Mutations in a minibinder against small ribosomal subunit protein bS6

The target was small ribosomal subunit protein bS6 from Marispirochaeta.

Target sequence: MRRDNLREYEFTVIFRPEDDAYKNGYENLKKLMEKYGFTSSRDEDMGVRDLAYPIKKTERGHYRYMEISASPEKVADIDKELKLVQDVLKFLFVRKES

Starting minibinder: MKVLLKLFDKNGKLKKKVIIEVEKEEFRNAFFLVLLALPKEIVELEKKEDIEGYSRKIKREDGSEAFLLRFLNKKGELKFSIIIEPAN

This is the structural model for those sequences.
């Protein structure tokens, strides 16, 4: 019997702010989430914001926030792939400790 | 609302305080608040090593809620922590 090792995560991602780049980045993120079977309970578009510290020479970013359920192994896998998505400026999965 | 973020080093020493203003509904998004207020600290830590983040709700003595975030390396060693709480 296989036992799922699911944990709850906060996930914040900052995309490039240009409309086409944001849409491409978010579409790539959605494809990766589907590939690894991530389930989200919340997915909020937090909008374009000024960055208090430039990231990849970009001074604004399009923020998106999610609450997700996933195994730590699959989070590690998608983390590696997300680092290759050009239109993603910064992200981190933060594990919720009840 | 105003939110206070306090950054502590691995030894529990207070290193930095930042106050930001956000919508009340945004307070429940702990790491989002960190990226708004303290992005340099996150970016610079990730340049040095892979980190893992953990968040927990804590209850203050007055009954209000706050967040504790801990950032560890892959060996499980604490690099820094952040307390996020409402400010007046």
């Amino acid at each position: 019997m296989r036992r799922d090792n699911l944990r709850e995560y906060e996930f914040t991602v900052i995309f490039r702010p240009e409309d086409d780049a944001y849409k491409n980045g978010y579409e790539n993120l959605k494809k990766l989430m589907e590939k690894y079977g991530f389930t989200s309970s919340r997915d909020e578009d937090m909008g374009v914001r000024d960055l208090a510290y430039p990231i990849k020479k970009t001074e604004r970013g399009h923020y998106r926030y999610m609450e997700i359920s996933a195994s730590p192994e699959k989070v590690a896998d998608i983390d590696k792939e997300l680092k290759l998505v050009q239109d993603v400026l910064k992200f981190l999965f933060v594990r919720k400790e009840s | 609302m105003k939110v206070l973020l306090k950054l502590f080093d691995k030894n529990g020493k207070l290193k930095k305080k930042v106050i930001i203003e956000v919508e009340k509904e945004e307070f429940r998004n702990a790491f989002f608040l960190v990226l708004l207020a303290l992005p340099k600290e996150i970016v610079e830590l990730e340049k040095k090593e892979d980190i893992e983040g953990y968040s927990r709700k804590i209850k203050r003595e007055d009954g209000s809620e706050a967040f504790l975030l801990r950032f560890l390396n892959k060996k499980g060693e604490l690099k820094f922590s952040i307390i996020i709480e409402p400010a007046n």

All structures and binding outcomes reported here were computed, and none was measured.

The first design carried F32A. Phe32, in the binder's first helix, lay against target Met46 and Tyr63. The design ranked about level with the parent sequence, which was retained. Ala32 still reached Met46, lost Tyr63, and touched target Thr12, forming a backbone hydrogen bond with it. The aromatic ring therefore appeared dispensable, perhaps because the new contacts offset its loss.

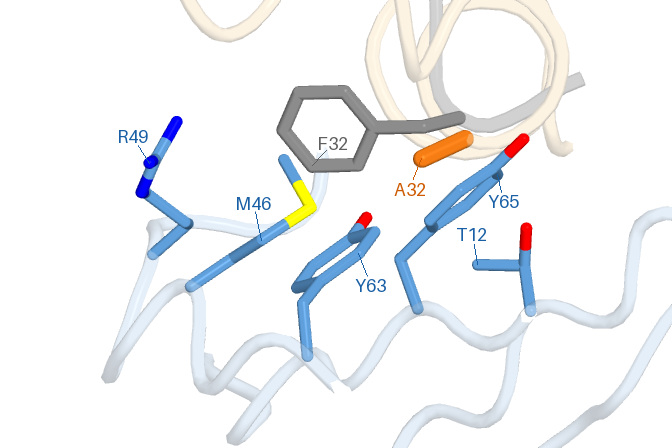
F32A is shown with the old side chain in gray, the new one in orange, and target Thr12, Met46, Arg49, Tyr63 and Tyr65 in blue. Here and below, any dashes link polar atoms that lie close in one sampled model; the text goes by what most predictions agree on, which may be fewer bonds.

E46S replaced a glutamate in the same helix that formed a salt bridge with target Lys90. The modelled interface deteriorated sharply. Ser46 made no lasting contact with the target, and binder Phe31 lost touch with target Leu92. Serine is short and uncharged, so the missing charge pair was the likely cause.

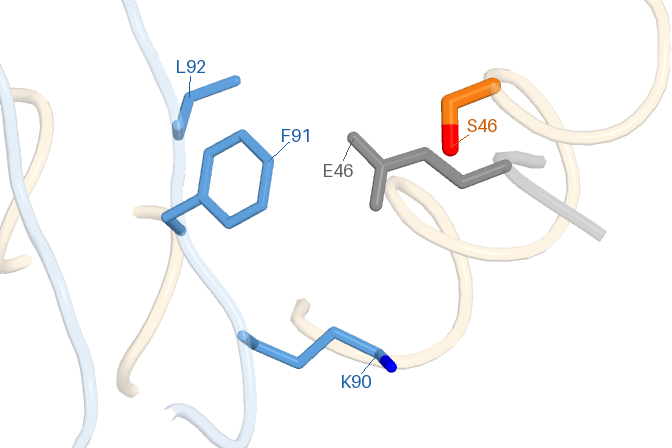
E46S is shown near target Lys90, Phe91 and Leu92.

The next design combined L35M/R60M. Binder Leu35 rested on target Thr12 and Ile14, while Arg60, in the third strand, had no persistent partner on the target. This design ranked better and became the parent sequence. Met35 kept both contacts and added a backbone hydrogen bond with target Tyr63; Met60 stayed clear of the interface. Flexible methionine may have fitted this surface more easily than branched leucine, although neither mutation was tested alone.

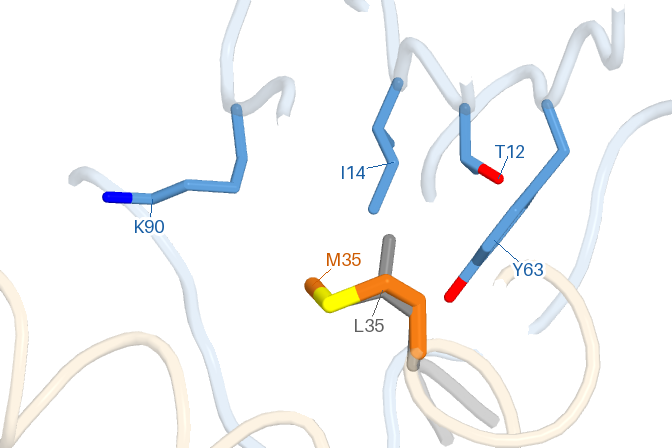
L35M is shown with target Thr12, Ile14, Tyr63 and Lys90.

L36F altered a helix residue that, in the new parent sequence, leaned against target Arg49. The mutation was predicted to diminish binding. Phe36 touched the same arginine, but the backbone hydrogen bonds from binder residues 30 to 32 to target Glu10 and Thr12 disappeared. The larger ring may have shifted the start of the helix away from the target strand.

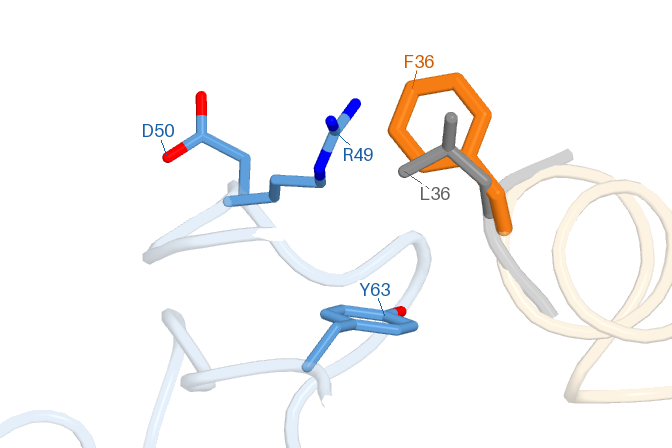
L36F is shown beside target Arg49, Asp50 and Tyr63.

In A37L/G53S, the first mutation replaced a helix alanine with no regular target contact, and the second a strand glycine whose backbone was hydrogen-bonded to that of target Arg95. The design ranked far worse, and the complex could not be modelled reliably. A side chain at 53 might have crowded the paired strands, or Leu37 might have disturbed the binder's fold; the effects could not be separated.

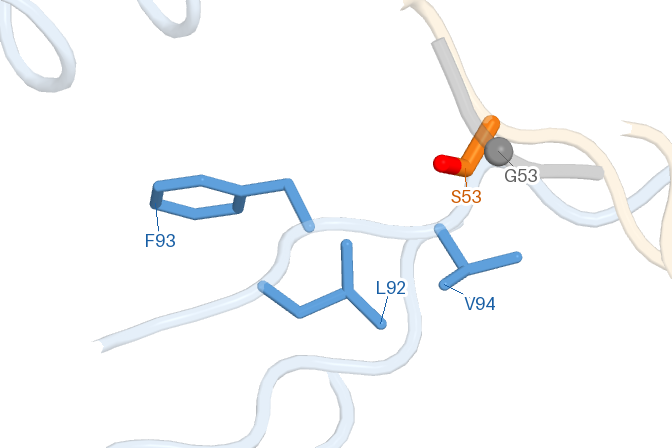
G53S is shown with target Leu92, Phe93 and Val94.

F31W changed a residue near the start of the helix. Binder Phe31 made a backbone hydrogen bond with target Glu10 and nestled among Glu10, Thr12, Leu92 and Val94. The design was predicted to bind worse. Trp31 kept these contacts, reached Phe11 and hydrogen-bonded to the Leu92 backbone, but binder Phe32 and Phe71 parted from target Tyr65 and Leu92, respectively. The bulky indole probably gained its contacts at its neighbors' expense.

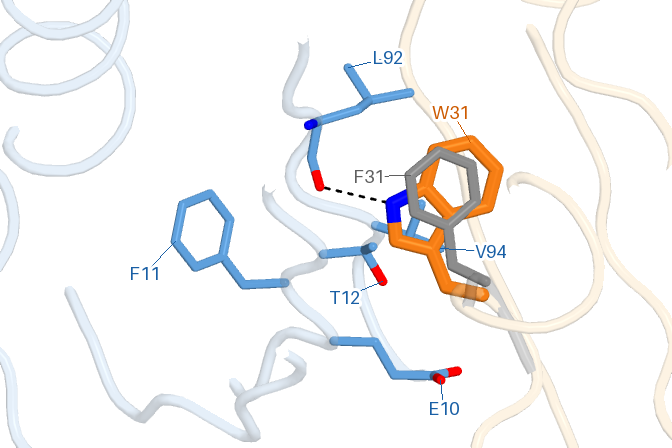
F31W is shown among target Glu10, Phe11, Thr12, Leu92 and Val94.

K40L replaced a helix lysine that lay along target Tyr53. The modelled interface deteriorated. Leu40 still touched the tyrosine, but binder Glu44 lost its hydrogen bond to that residue and binder Val43 left target Ile55. A long, charged side chain may have suited this edge of the site better than a branched hydrocarbon, though the contacts gave no firm explanation.

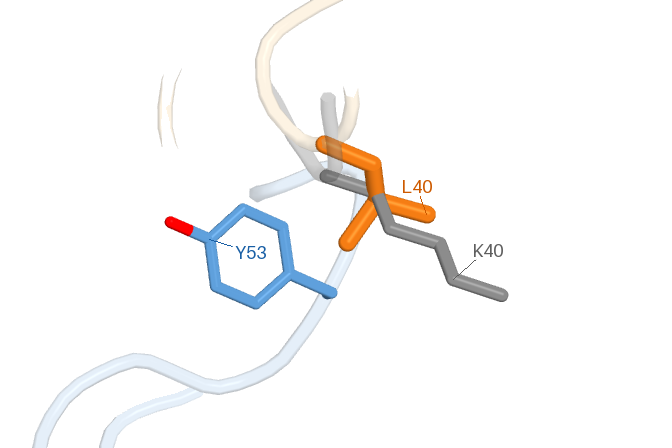
K40L is shown next to target Tyr53.

K40E/E46S changed both the lysine beside target Tyr53 and the glutamate paired with target Lys90. The combination ranked worse than the parent sequence. Glu40 stayed against Tyr53, whereas Ser46 only grazed target Leu92 and the salt bridge was gone. The result agreed with the earlier E46S design, but left the effect of the charge reversal at position 40 unresolved.

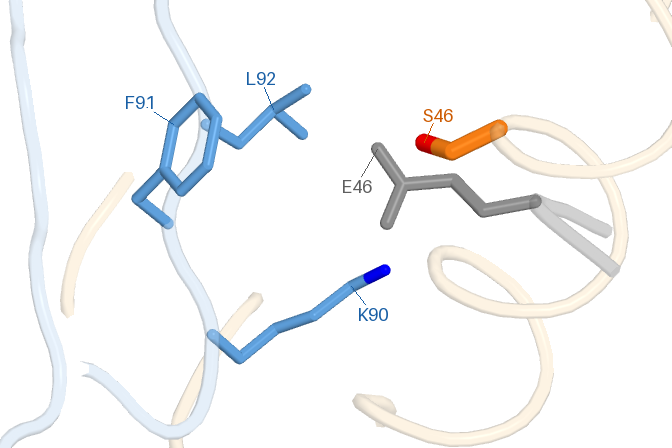
E46S, from the K40E/E46S design, is shown with target Lys90, Phe91 and Leu92.

M35E placed an acid where binder Met35 contacted target Thr12 and Ile14 and made a backbone hydrogen bond with Tyr63. Predicted binding diminished. Glu35 merely brushed these residues, along with Lys90 and Leu92, and formed no salt bridge with the lysine. A carboxylate is costly to remove from water, which probably made it a poor match for this largely nonpolar patch.

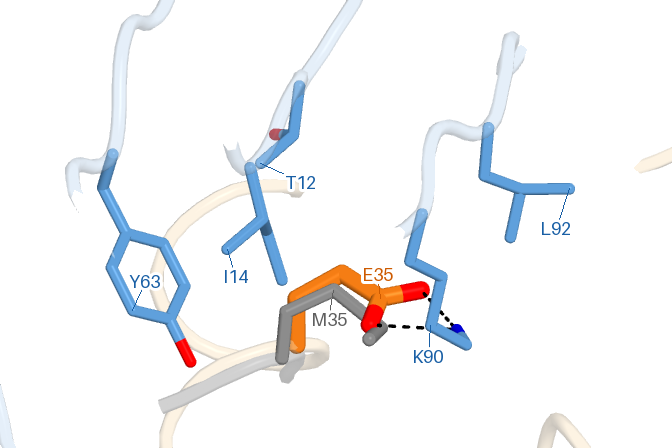
M35E is shown with target Thr12, Ile14, Tyr63, Lys90 and Leu92.

G53F was a single mutation of the binder glycine that paired through its backbone with target Arg95. The design ranked far worse. Phe53 preserved the pairing and settled against target Leu92 and Val94, yet binder Ala30 and Phe32 lost their backbone hydrogen bonds to target Glu10 and Thr12. Binder Phe31 already used Leu92 and Val94, so the added ring plausibly crowded the helix. Together with A37L/G53S, this suggested little room for a side chain at 53.

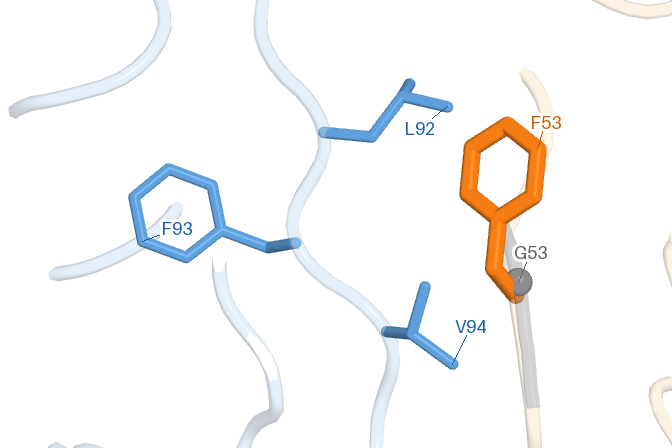
G53F is shown beside target Leu92, Phe93 and Val94.

E46L substituted a hydrophobic residue for the binder's salt-bridge partner of target Lys90. The design was predicted to bind much worse. Leu46 rested on target Leu92 instead, and binder Met35 gained contacts with target Phe91 and Leu92 while losing its hydrogen bond with Tyr63. The extra nonpolar contact evidently did not compensate. Since serine had also fared poorly, the negative charge seemed to be what mattered here.

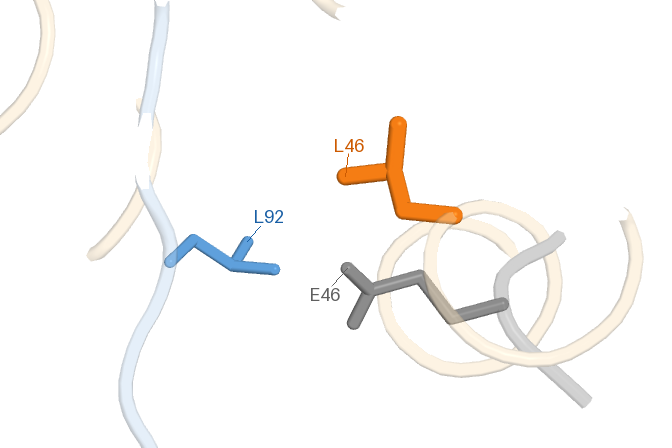
E46L is shown with target Leu92, with the old binder laid onto the new pose.

F31L returned to the phenylalanine that sat among target Glu10, Thr12, Leu92 and Val94. The modelled interface improved, and the design became the parent sequence. Leu31 kept those contacts and the backbone hydrogen bond to Glu10, and also reached Phe11. Binder Met35 now touched target Lys90, Phe91 and Leu92, although binder Glu44 let go of target Tyr53. Because tryptophan had also reached Phe11, the likelier advantage was leucine's smaller size, which may have let the helix sit more snugly.

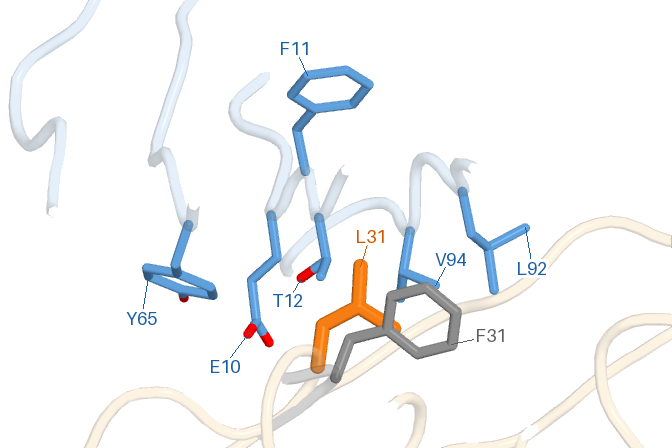
F31L is shown with target Glu10, Phe11, Thr12, Tyr65, Leu92 and Val94.

P39G removed a proline within the binder helix that contacted target Ala52 and Tyr53. The mutation was predicted to boost binding and was carried into the parent sequence. Gly39 made only glancing contact with those residues, and binder Met35 lost target Lys90, so the contacts did not account for the gain. Proline lacks the amide hydrogen used in helical hydrogen bonding, and its removal may have relieved strain, even though glycine is itself a poor helix former.

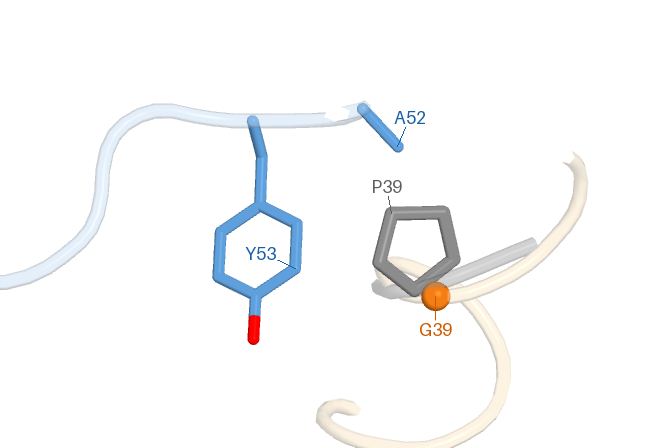
P39G is shown near target Ala52 and Tyr53.

E26D/L31V shortened two binder side chains. Glu26, in a loop, touched target Met46 and formed a salt bridge with Arg49, while Leu31 contacted target Glu10, Phe11, Thr12, Leu92 and Val94. The design ranked worse. Asp26 preserved both of its interactions, but Val31 no longer reached Phe11 or Thr12. Valine was probably too short to fill the site, although a contribution from E26D could not be excluded.

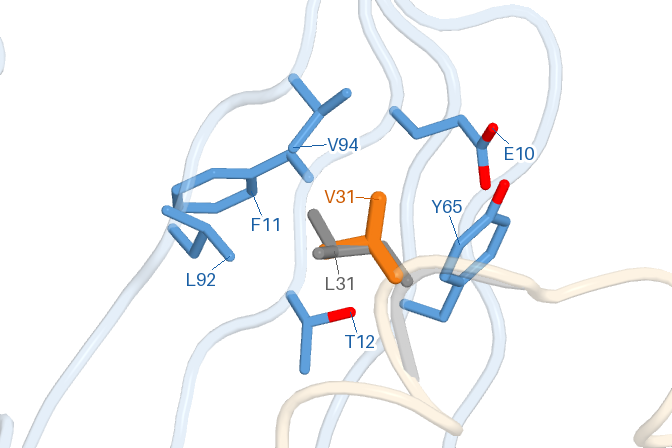
L31V is shown with target Glu10, Phe11, Thr12, Tyr65, Leu92 and Val94.

F32D/V43I changed two helix positions. Binder Phe32 by now lay against target Met46, Tyr63 and Tyr65 and made a backbone hydrogen bond with Thr12, and Val43 touched target Tyr53. Predicted binding diminished greatly, and no dependable bound arrangement emerged. Since alanine had been tolerated at 32, a charge amid methionine and tyrosine side chains was a likelier cause than loss of the ring. The more conservative V43I was not tested separately.

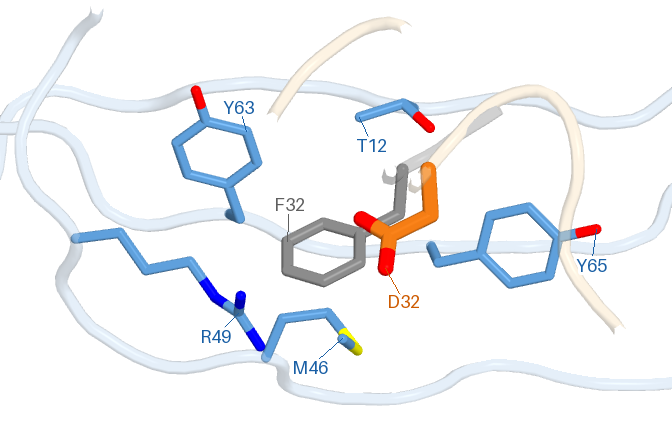
F32D is shown with target Thr12, Met46, Arg49, Tyr63 and Tyr65.

L31R introduced a positive charge in place of the binder leucine bordered by target Glu10, Phe11, Thr12, Leu92 and Val94. The design ranked far worse, and its position on the target could not be predicted with confidence. Although Glu10 offered an opposite charge nearby, the long, polar side chain was probably incompatible with the confined space over Leu92 and Val94.

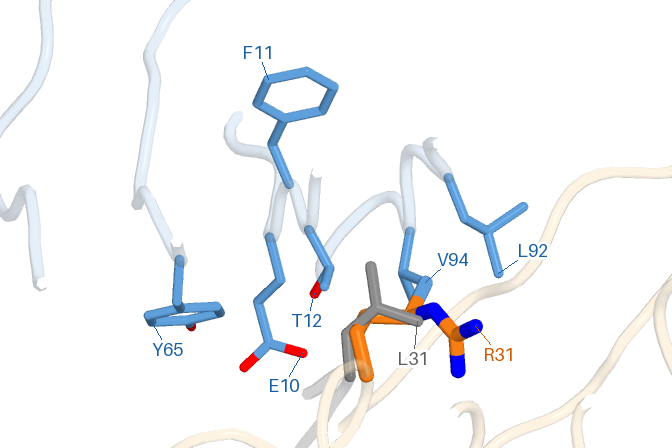
L31R is shown with target Glu10, Phe11, Thr12, Tyr65, Leu92 and Val94.

The best design overall carried F31L/L35M/P39G/R60M. It ranked far better than the starting minibinder, and its interface was modelled with confidence.

Best sequence: MKVLLKLFDKNGKLKKKVIIEVEKEEFRNALFLVMLALGKEIVELEKKEDIEGYSRKIKMEDGSEAFLLRFLNKKGELKFSIIIEPAN

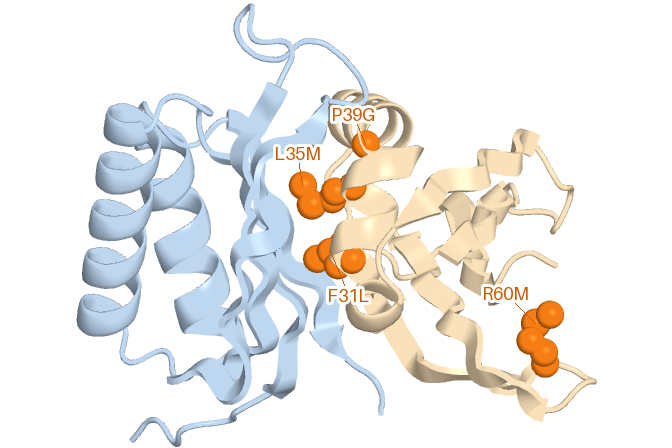
The whole final complex is shown with the target in pale blue, the binder in pale orange, and side chains that differ from the start as orange spheres.

Overall, the predictions favored a binder helix that laid moderately sized nonpolar side chains across the target's strands. Binder position 31, facing target Thr12, Leu92 and Val94, did best with leucine, ahead of phenylalanine, the larger tryptophan and, less certainly, the smaller valine. Position 35, over target Thr12, Ile14, Phe91 and Leu92, suited an uncharged residue such as methionine, while position 32 accepted phenylalanine or alanine. Further along the helix, the models preferred leucine to phenylalanine at 36, glycine to proline at 39, and lysine to leucine at 40, beside target Tyr53.

Around this core, the predictions favored glutamate at binder position 46 to pair with target Lys90, and glycine at 53, where the binder strand ran alongside target Arg95 to Glu97. The best design also retained salt bridges from binder Glu26, Arg28 and Arg70 to target Arg49, Glu44 and Glu97, respectively, though their importance was not isolated. The changes to avoid, according to the models, were charge at 31, 35 and probably 32, added bulk at 31, 36 or 53, and loss of the acid at 46.